The target is a methylated-DNA-[protein]-cysteine S-methyltransferase DNA binding domain-containing protein from candidate phyla bacteria.

Target sequence: MNFYAQVYKITKKIPPGKVSTYGQIASLISSPRAAIMVGWALHLTKPQDKVPWQRVINSKGMISTTCLDHPKEQQAFLLRQEKVKVNEIDGNYFIDLTKYLWWPRA

Starting nanobody, numbered sequentially along the chain: QVQLVESGGGLVQAGGSLRLSCAASRRTGTIVIMAWFRQAPGKEREFVAKIEWSDGDTTYGDSVKGRFTISRDKGKNTVYLQMDSLKPEDTAVYYCAAILSRKFRGKDVTTLYWGQGTQVTVSS

Modelled complex:
């Protein structure tokens, strides 16, 4: 299974109403230094892929996407639809990791 | 920046015990949660235990409940994992994690940090 397929498989396991980080996803697929490549994999998703890319944020608890197909405002909107509280501070969107970080229980 | 330093890993016989430690050093912000994860060869990283820093409330993964105990020393900024009744399937790299809170523009924001991991090997 290639790297992008592994990212999508793991991302699909994140429950609605929870989030993960790029670094956590990279670690879960045994490529702990590949957080940037996780971001690239999620950037390539399309709506028909049904990958919940919105549930992945950076380790600072912040929405950090910048691409036109996955804008920050859309990510915030999708997370709010899942009942995740998204706080806006100076044009940046933050999620409380103490409440919303996914703790995968095998 | 926060650095998490794990220690206490090693080789132990089945049925034995180990105690892991993870100290948070060069801290900026307030520790809110510390946790342990583990990753066995060829498996996904799994949650082991977490502790709420202020009140000491604990949560355990099903595979370790009753055998492992997470605790903390607030004065040393250190979390511990007491592992009893060890089994070969507990063999893994154990990772410390921490969620810290800090101020950004007068508001609380949270950051997740990971340690480098410590190897635990349980032989039969």
């Amino acid at each position: 299974m290639n790297f992008y397929a592994q990212v999508y498989k793991i991302t699909k396991k994140i429950p609605p109403g929870k989030v993960s980080t790029y670094g956590q996803i990279a670690s879960l697929i045994s490529s702990p230094r590949a957080a940037i490549m996780v971001g690239w994999a999620l950037h390539l998703t399309k709506p028909q892929d049904k990958v919940p890319w919105q549930r992945v944020i950076n380790s600072k608890g912040m929405i950090s996407t910048t691409c036109l197909d996955h804008p920050k405002e859309q990510q915030a909107f999708l997370l709010r639809q899942e009942k995740v509280k998204v706080n806006e501070i100076d044009g940046n969107y933050f999620i409380d990791l103490t409440k919303y970080l996914w703790w995968p229980r095998a | 920046q926060v650095q998490l330093v794990e220690s206490g890993g090693g080789l132990v016989q089945a049925g034995g015990s180990l105690r892991l430690s993870c100290a948070a050093s060069r801290r900026t912000g307030t520790i809110v949660i510390m946790a342990w994860f583990r990753q066995a060869p060829g498996k996904e990283r799994e949650f082991v235990a977490k502790i709420e820093w202020s009140d000491g409330d604990t949560t355990y993964g099903d595979s370790v409940k009753g055998r492992f105990t997470i605790s903390r020393d607030k004065g040393k900024n250190t979390v511990y994992l007491q592992m009893d009744s060890l089994k070969p399937e507990d063999t893994a790299v154990y990772y410390c994690a921490a969620i810290l809170s800090r101020k950004f523009r007068g508001k609380d924001v949270t950051t997740l940090y990971w340690g480098q991991g410590t190897q635990v090997t349980v032989s039969s």

All structures and effects here are computed, not measured, with outcomes drawn from comparisons of predicted interfaces.

Problem: In the nanobody's CDR3, V109 rests against target F94, while L112 touches target L101 and forms a backbone hydrogen bond with target S59. What follows from V to S at position 109 together with L to V at position 112?

Solution: The pair is predicted to impair binding severely, and no reliable pose emerges. Both substitutions remove hydrophobic surface, a plausible cause. The starting design remains the parent, the best design so far.

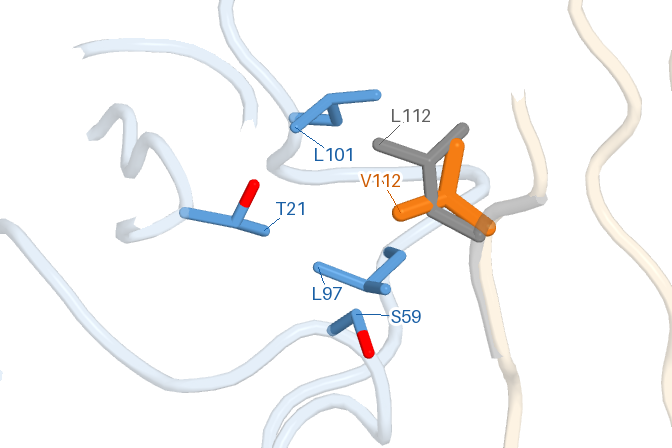
L to V at position 112 near target S59 and L101, with the old side chain gray, the new one orange and target residues blue. Each close-up shows one of several predicted models, with close polar atoms joined by dashes; some don't hold up in repeat predictions, and the text doesn't count them.

Problem: The binder's F104, in CDR3, lies against target I89 and F94. How does F to N at position 104 fare?

Solution: It is predicted to impair binding and is dropped. N104 touches I89 but loses F94, and some framework contacts shift. A small amide probably covers this hydrophobic patch poorly.

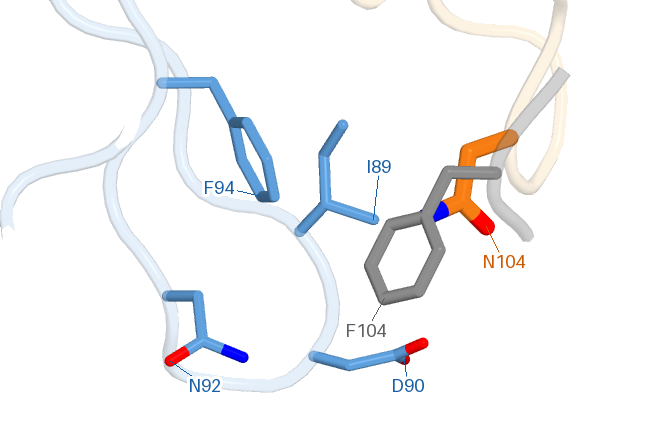
F to N at position 104, with target I89 and F94.

Problem: In CDR3, I99 contacts target L97, T98 and W103, while R105 touches target I89 and forms a salt bridge with target D90. What about I to V at position 99 with R to G at position 105?

Solution: Together they are predicted to impair binding, so the parent stays. V99 no longer reaches T98, and glycine gives up the salt bridge. Either loss could be responsible.

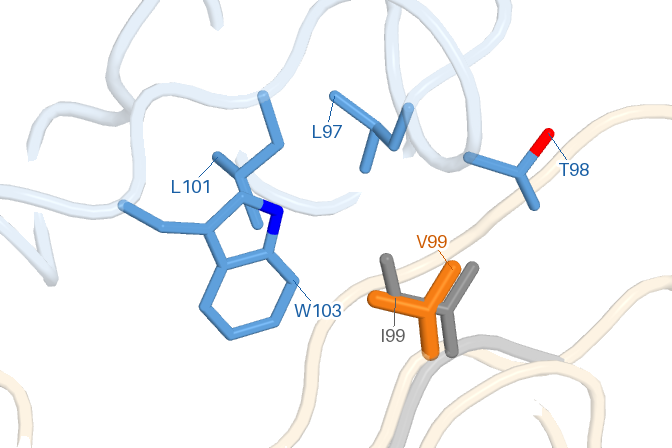
I to V at position 99, with target L97, T98 and W103.

Problem: I33 in CDR1 sits against target T98 and W103, and binder L112 meets target S59 and L101. What happens with I to Y at position 33 and L to I at position 112?

Solution: This trial is predicted to impair binding greatly and is discarded. Y33 adds a hydrogen bond to W103, while I112 keeps its backbone bond but trades L101 for packing on S59 and L97. Binder I99 also loses target T98. Tyrosine's bulk or isoleucine's branching may disturb the fit.

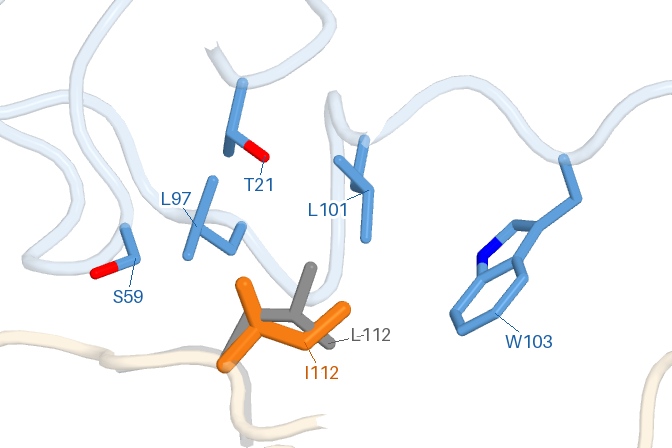
L to I at position 112, with target S59, L97 and L101.

Problem: K50 in CDR2 leans on target W103. Does K to R at position 50 matter?

Solution: Predicted binding is essentially unchanged, and the parent keeps lysine. R50 touches the same tryptophan, suggesting that either long, positive side chain can lie against the ring.

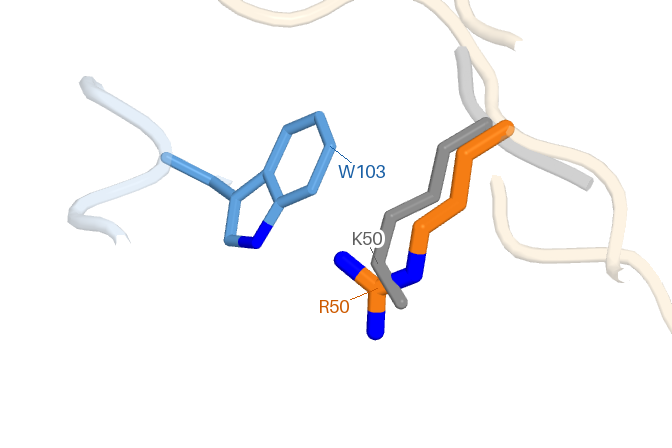
K to R at position 50, with target W103.

Problem: Binder F104 covers target I89 and F94. What does F to Y at position 104 do?

Solution: It is predicted to improve binding, and this variant becomes the parent. Y104 retains both contacts and hydrogen-bonds to target N92, although binder F47 loses a backbone bond to target P104. The ring likely preserves packing while its hydroxyl reaches a polar neighbour.

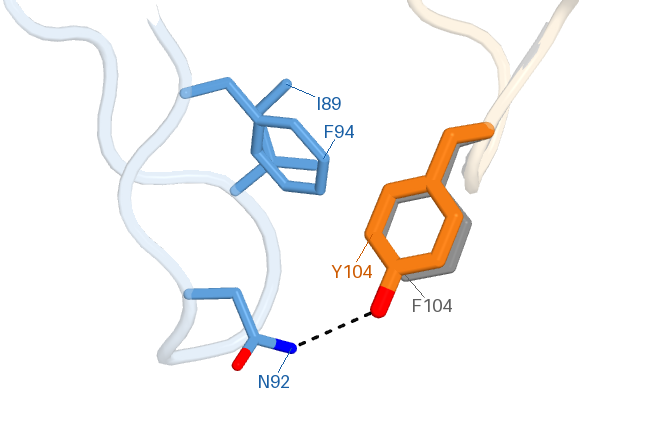
F to Y at position 104, with target I89, N92 and F94.

Problem: In CDR3, T111 touches target K60, and L112 meets target S59 and L101. What results from T to V at position 111 with L to G at position 112?

Solution: The combination is predicted to impair binding sharply, leaving no trustworthy pose, and is rejected. Glycine removes the leucine side chain and may loosen the backbone, but valine's share is unknown.

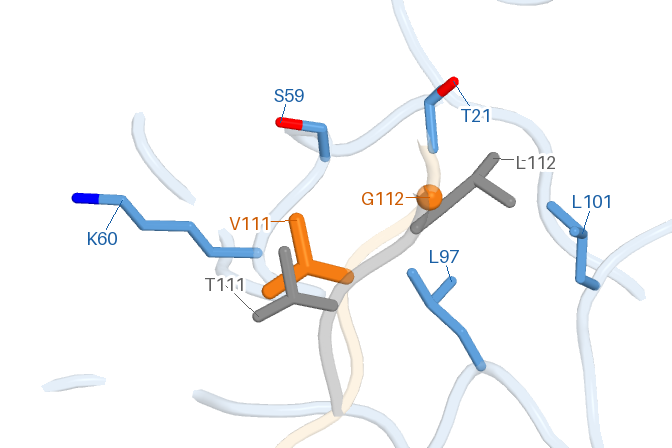
T to V at position 111 and L to G at position 112, with target S59, K60 and L101.

Problem: V32 in CDR1 touches target T98, while S54 in CDR2 has no lasting target contact. How do V to T at position 32 and S to K at position 54 compare with the parent?

Solution: They are predicted to improve binding, and both carry forward. T32 keeps its packing and adds a hydrogen bond to T98, while K54 makes no consistent contact. Binder I99 gains target L101, and binder Y104 loses its bond to target N92. Threonine, shaped like valine but polar, is a plausible contributor, though it is not tested alone.

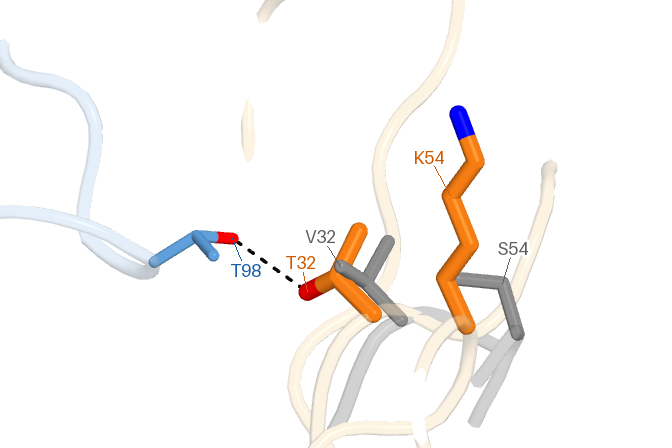
V to T at position 32 and S to K at position 54, with target T98.

Problem: Binder I99 now nestles among target L97, T98, L101 and W103. What is the effect of I to F at position 99?

Solution: Phenylalanine is predicted to impair binding severely, so isoleucine stays. The complex cannot be modelled with confidence, perhaps because the rigid ring is too large for this space.

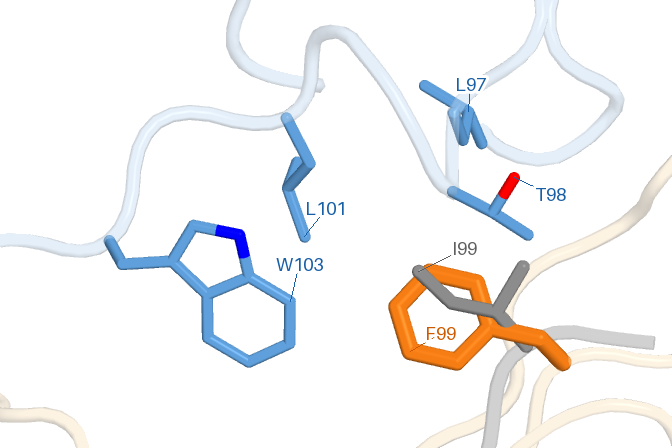
I to F at position 99, with target L97, T98, L101 and W103.

Problem: Binder K50 rests on target W103, and binder R105 touches target I89 and pairs with D90. What comes of K to L at position 50 with R to A at position 105?

Solution: The pair is predicted to impair binding substantially and is set aside. L50 still touches W103, but A105 only grazes its neighbours, and binder I99 loses target L101. The missing salt bridge is a likely factor, although losing lysine could also matter.

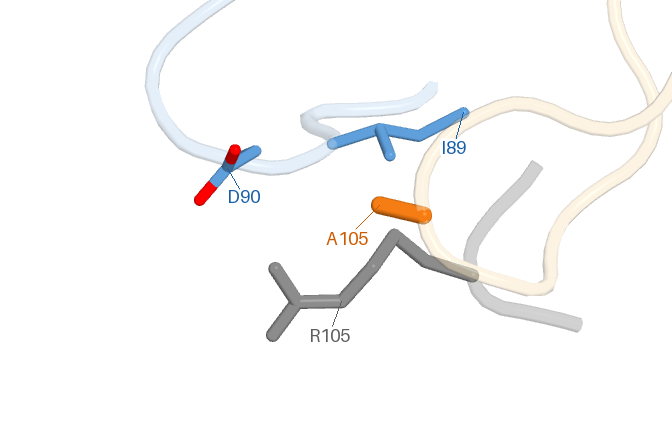
R to A at position 105, with target I89 and D90.

Problem: In the parent, Y104 contacts target I89, and T111 contacts target K60. What happens with Y to S at position 104 and T to Y at position 111?

Solution: This variant is predicted to impair binding greatly and is not kept. With no dependable pose, the effects of removing one ring and adding another cannot be separated.

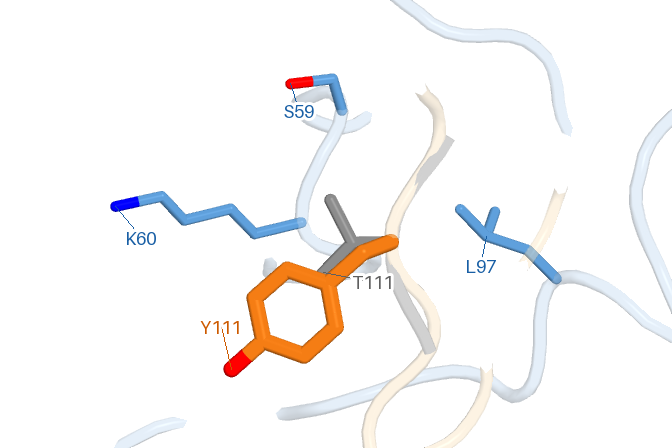
T to Y at position 111, overlaid on the parent's pose, with target S59, K60 and L97.

Problem: Binder Y104 still rests on target I89. What does Y to S at position 104 do alone?

Solution: It too is predicted to impair binding severely, again without a reliable pose, so tyrosine stays. This substitution suffices for a large loss, suggesting that a hydroxyl cannot stand in for the ring.

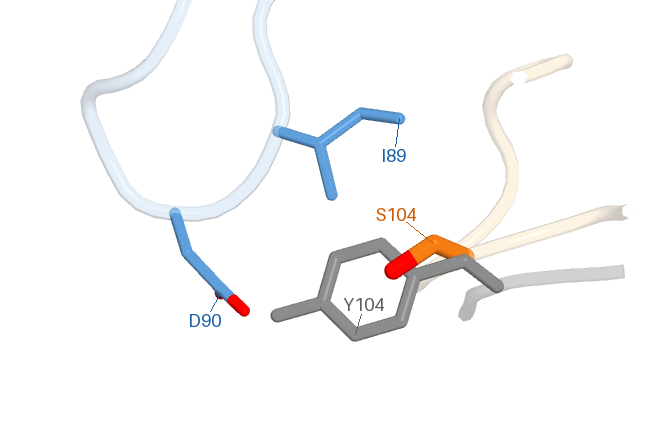
Y to S at position 104, overlaid on the parent's pose, with target I89 and D90.

Problem: In CDR3, L100 has no persistent target contact, and T111 touches target K60. What about L to A at position 100 with T to S at position 111?

Solution: These substitutions are predicted to improve binding and give a new parent. A100 remains out of steady contact, and S111 only brushes target S59, K60 and L97. Binder Y104 regains its hydrogen bond to target N92, and framework R45 gains one to target S27, while binder T110 loses packing on L97. Smaller side chains may let the loop settle, but their own contacts do not explain the gain.

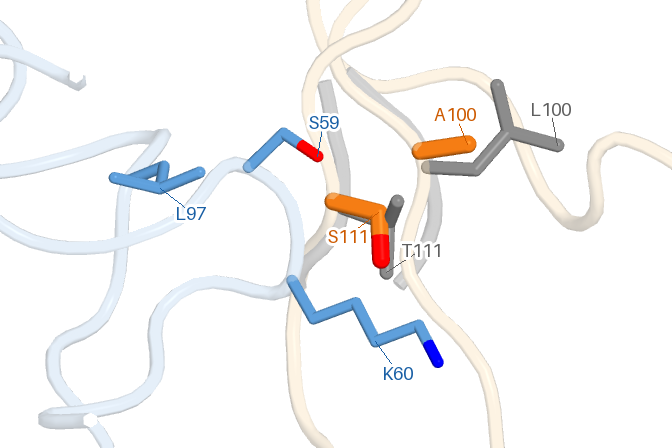
T to S at position 111 and L to A at position 100, with target S59, K60 and L97.

Problem: Binder Y104 engages target I89, F94 and N92, while binder S111 skims target S59, K60 and L97. How do Y to M at position 104 and S to L at position 111 fare?

Solution: They are predicted to impair binding drastically, and neither is retained. No credible pose results. Methionine lacks both ring and hydroxyl, though leucine may share the blame.

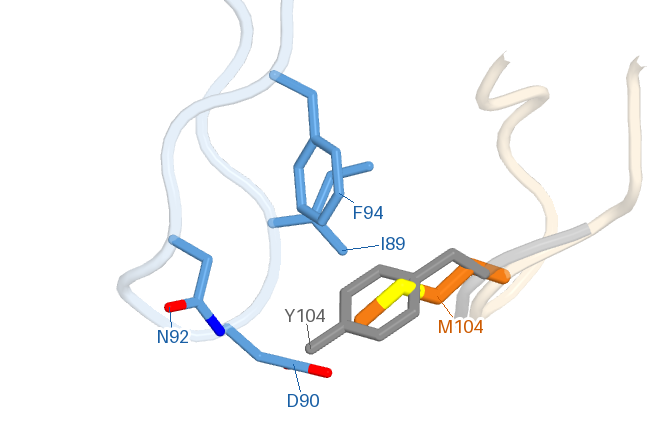
Y to M at position 104, with target I89, N92 and F94.

Problem: Binder S111 makes only glancing contact around target K60. What does S to L at position 111 do by itself?

Solution: It is predicted to impair binding and is dropped. L111 presses against K60, and binder T110 regains packing on target L97, so added contact need not help. The milder loss suggests that methionine contributed in the previous trial.

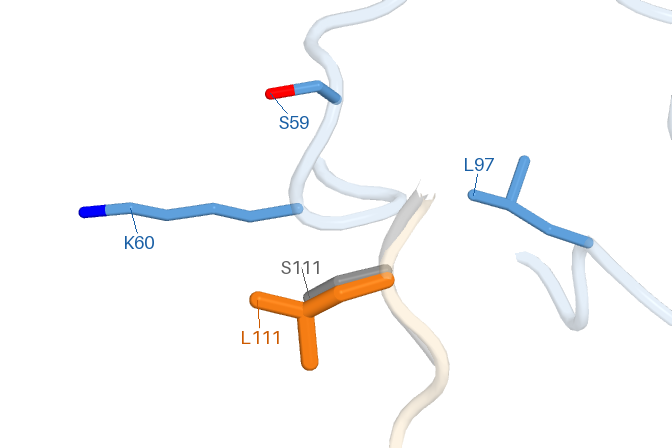
S to L at position 111, with target S59, K60 and L97.

Problem: With serine still skimming target S59, K60 and L97, what follows from S to K at position 111?

Solution: Lysine is also predicted to impair binding, so serine stays. K111 contacts K60, and binder T110 again packs against L97. Like charges may repel, but neutral leucine's result suggests that size matters too.

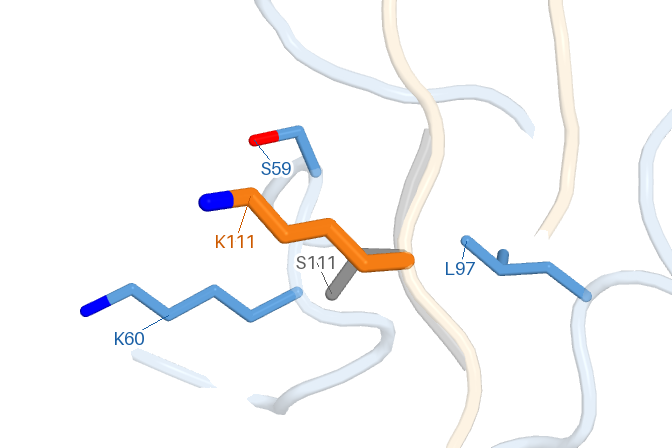
S to K at position 111, with target S59, K60 and L97.

The best design overall combines T32, K54, A100, Y104 and S111. It is predicted to bind far better than the start, with a confidently modelled interface.

Final sequence: QVQLVESGGGLVQAGGSLRLSCAASRRTGTITIMAWFRQAPGKEREFVAKIEWKDGDTTYGDSVKGRFTISRDKGKNTVYLQMDSLKPEDTAVYYCAAIASRKYRGKDVTSLYWGQGTQVTVSS

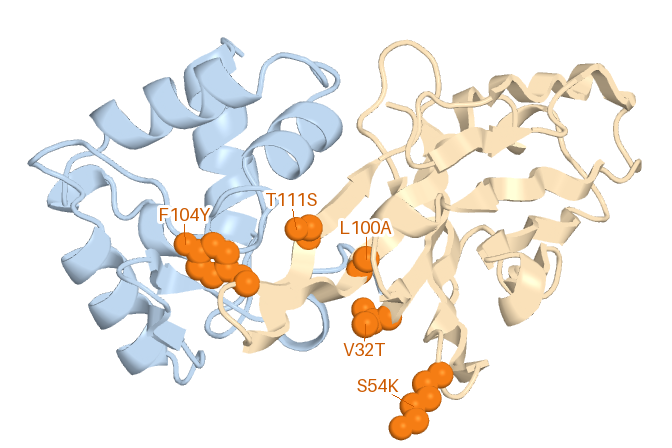
The final complex, with the target pale blue, the binder pale orange and side chains that differ from the start as orange spheres.

The predictions favor a binder that surrounds target W103, here with I33, A35, F37, F47, K50 and I99. Position 99 suits isoleucine, which also reaches target L97, T98 and L101, and position 50 accepts lysine or arginine. Target I89 and F94 call for an aromatic ring at binder position 104, preferably tyrosine, which can reach target N92.

Evidence from paired substitutions, which is less certain, favors arginine at binder position 105 opposite target D90, threonine at 32 beside target T98, and leucine at 112 against target L101. The predictions argue against a small polar residue at 104, phenylalanine at 99, and long side chains at 111, where a small one appears to fit best beside target K60.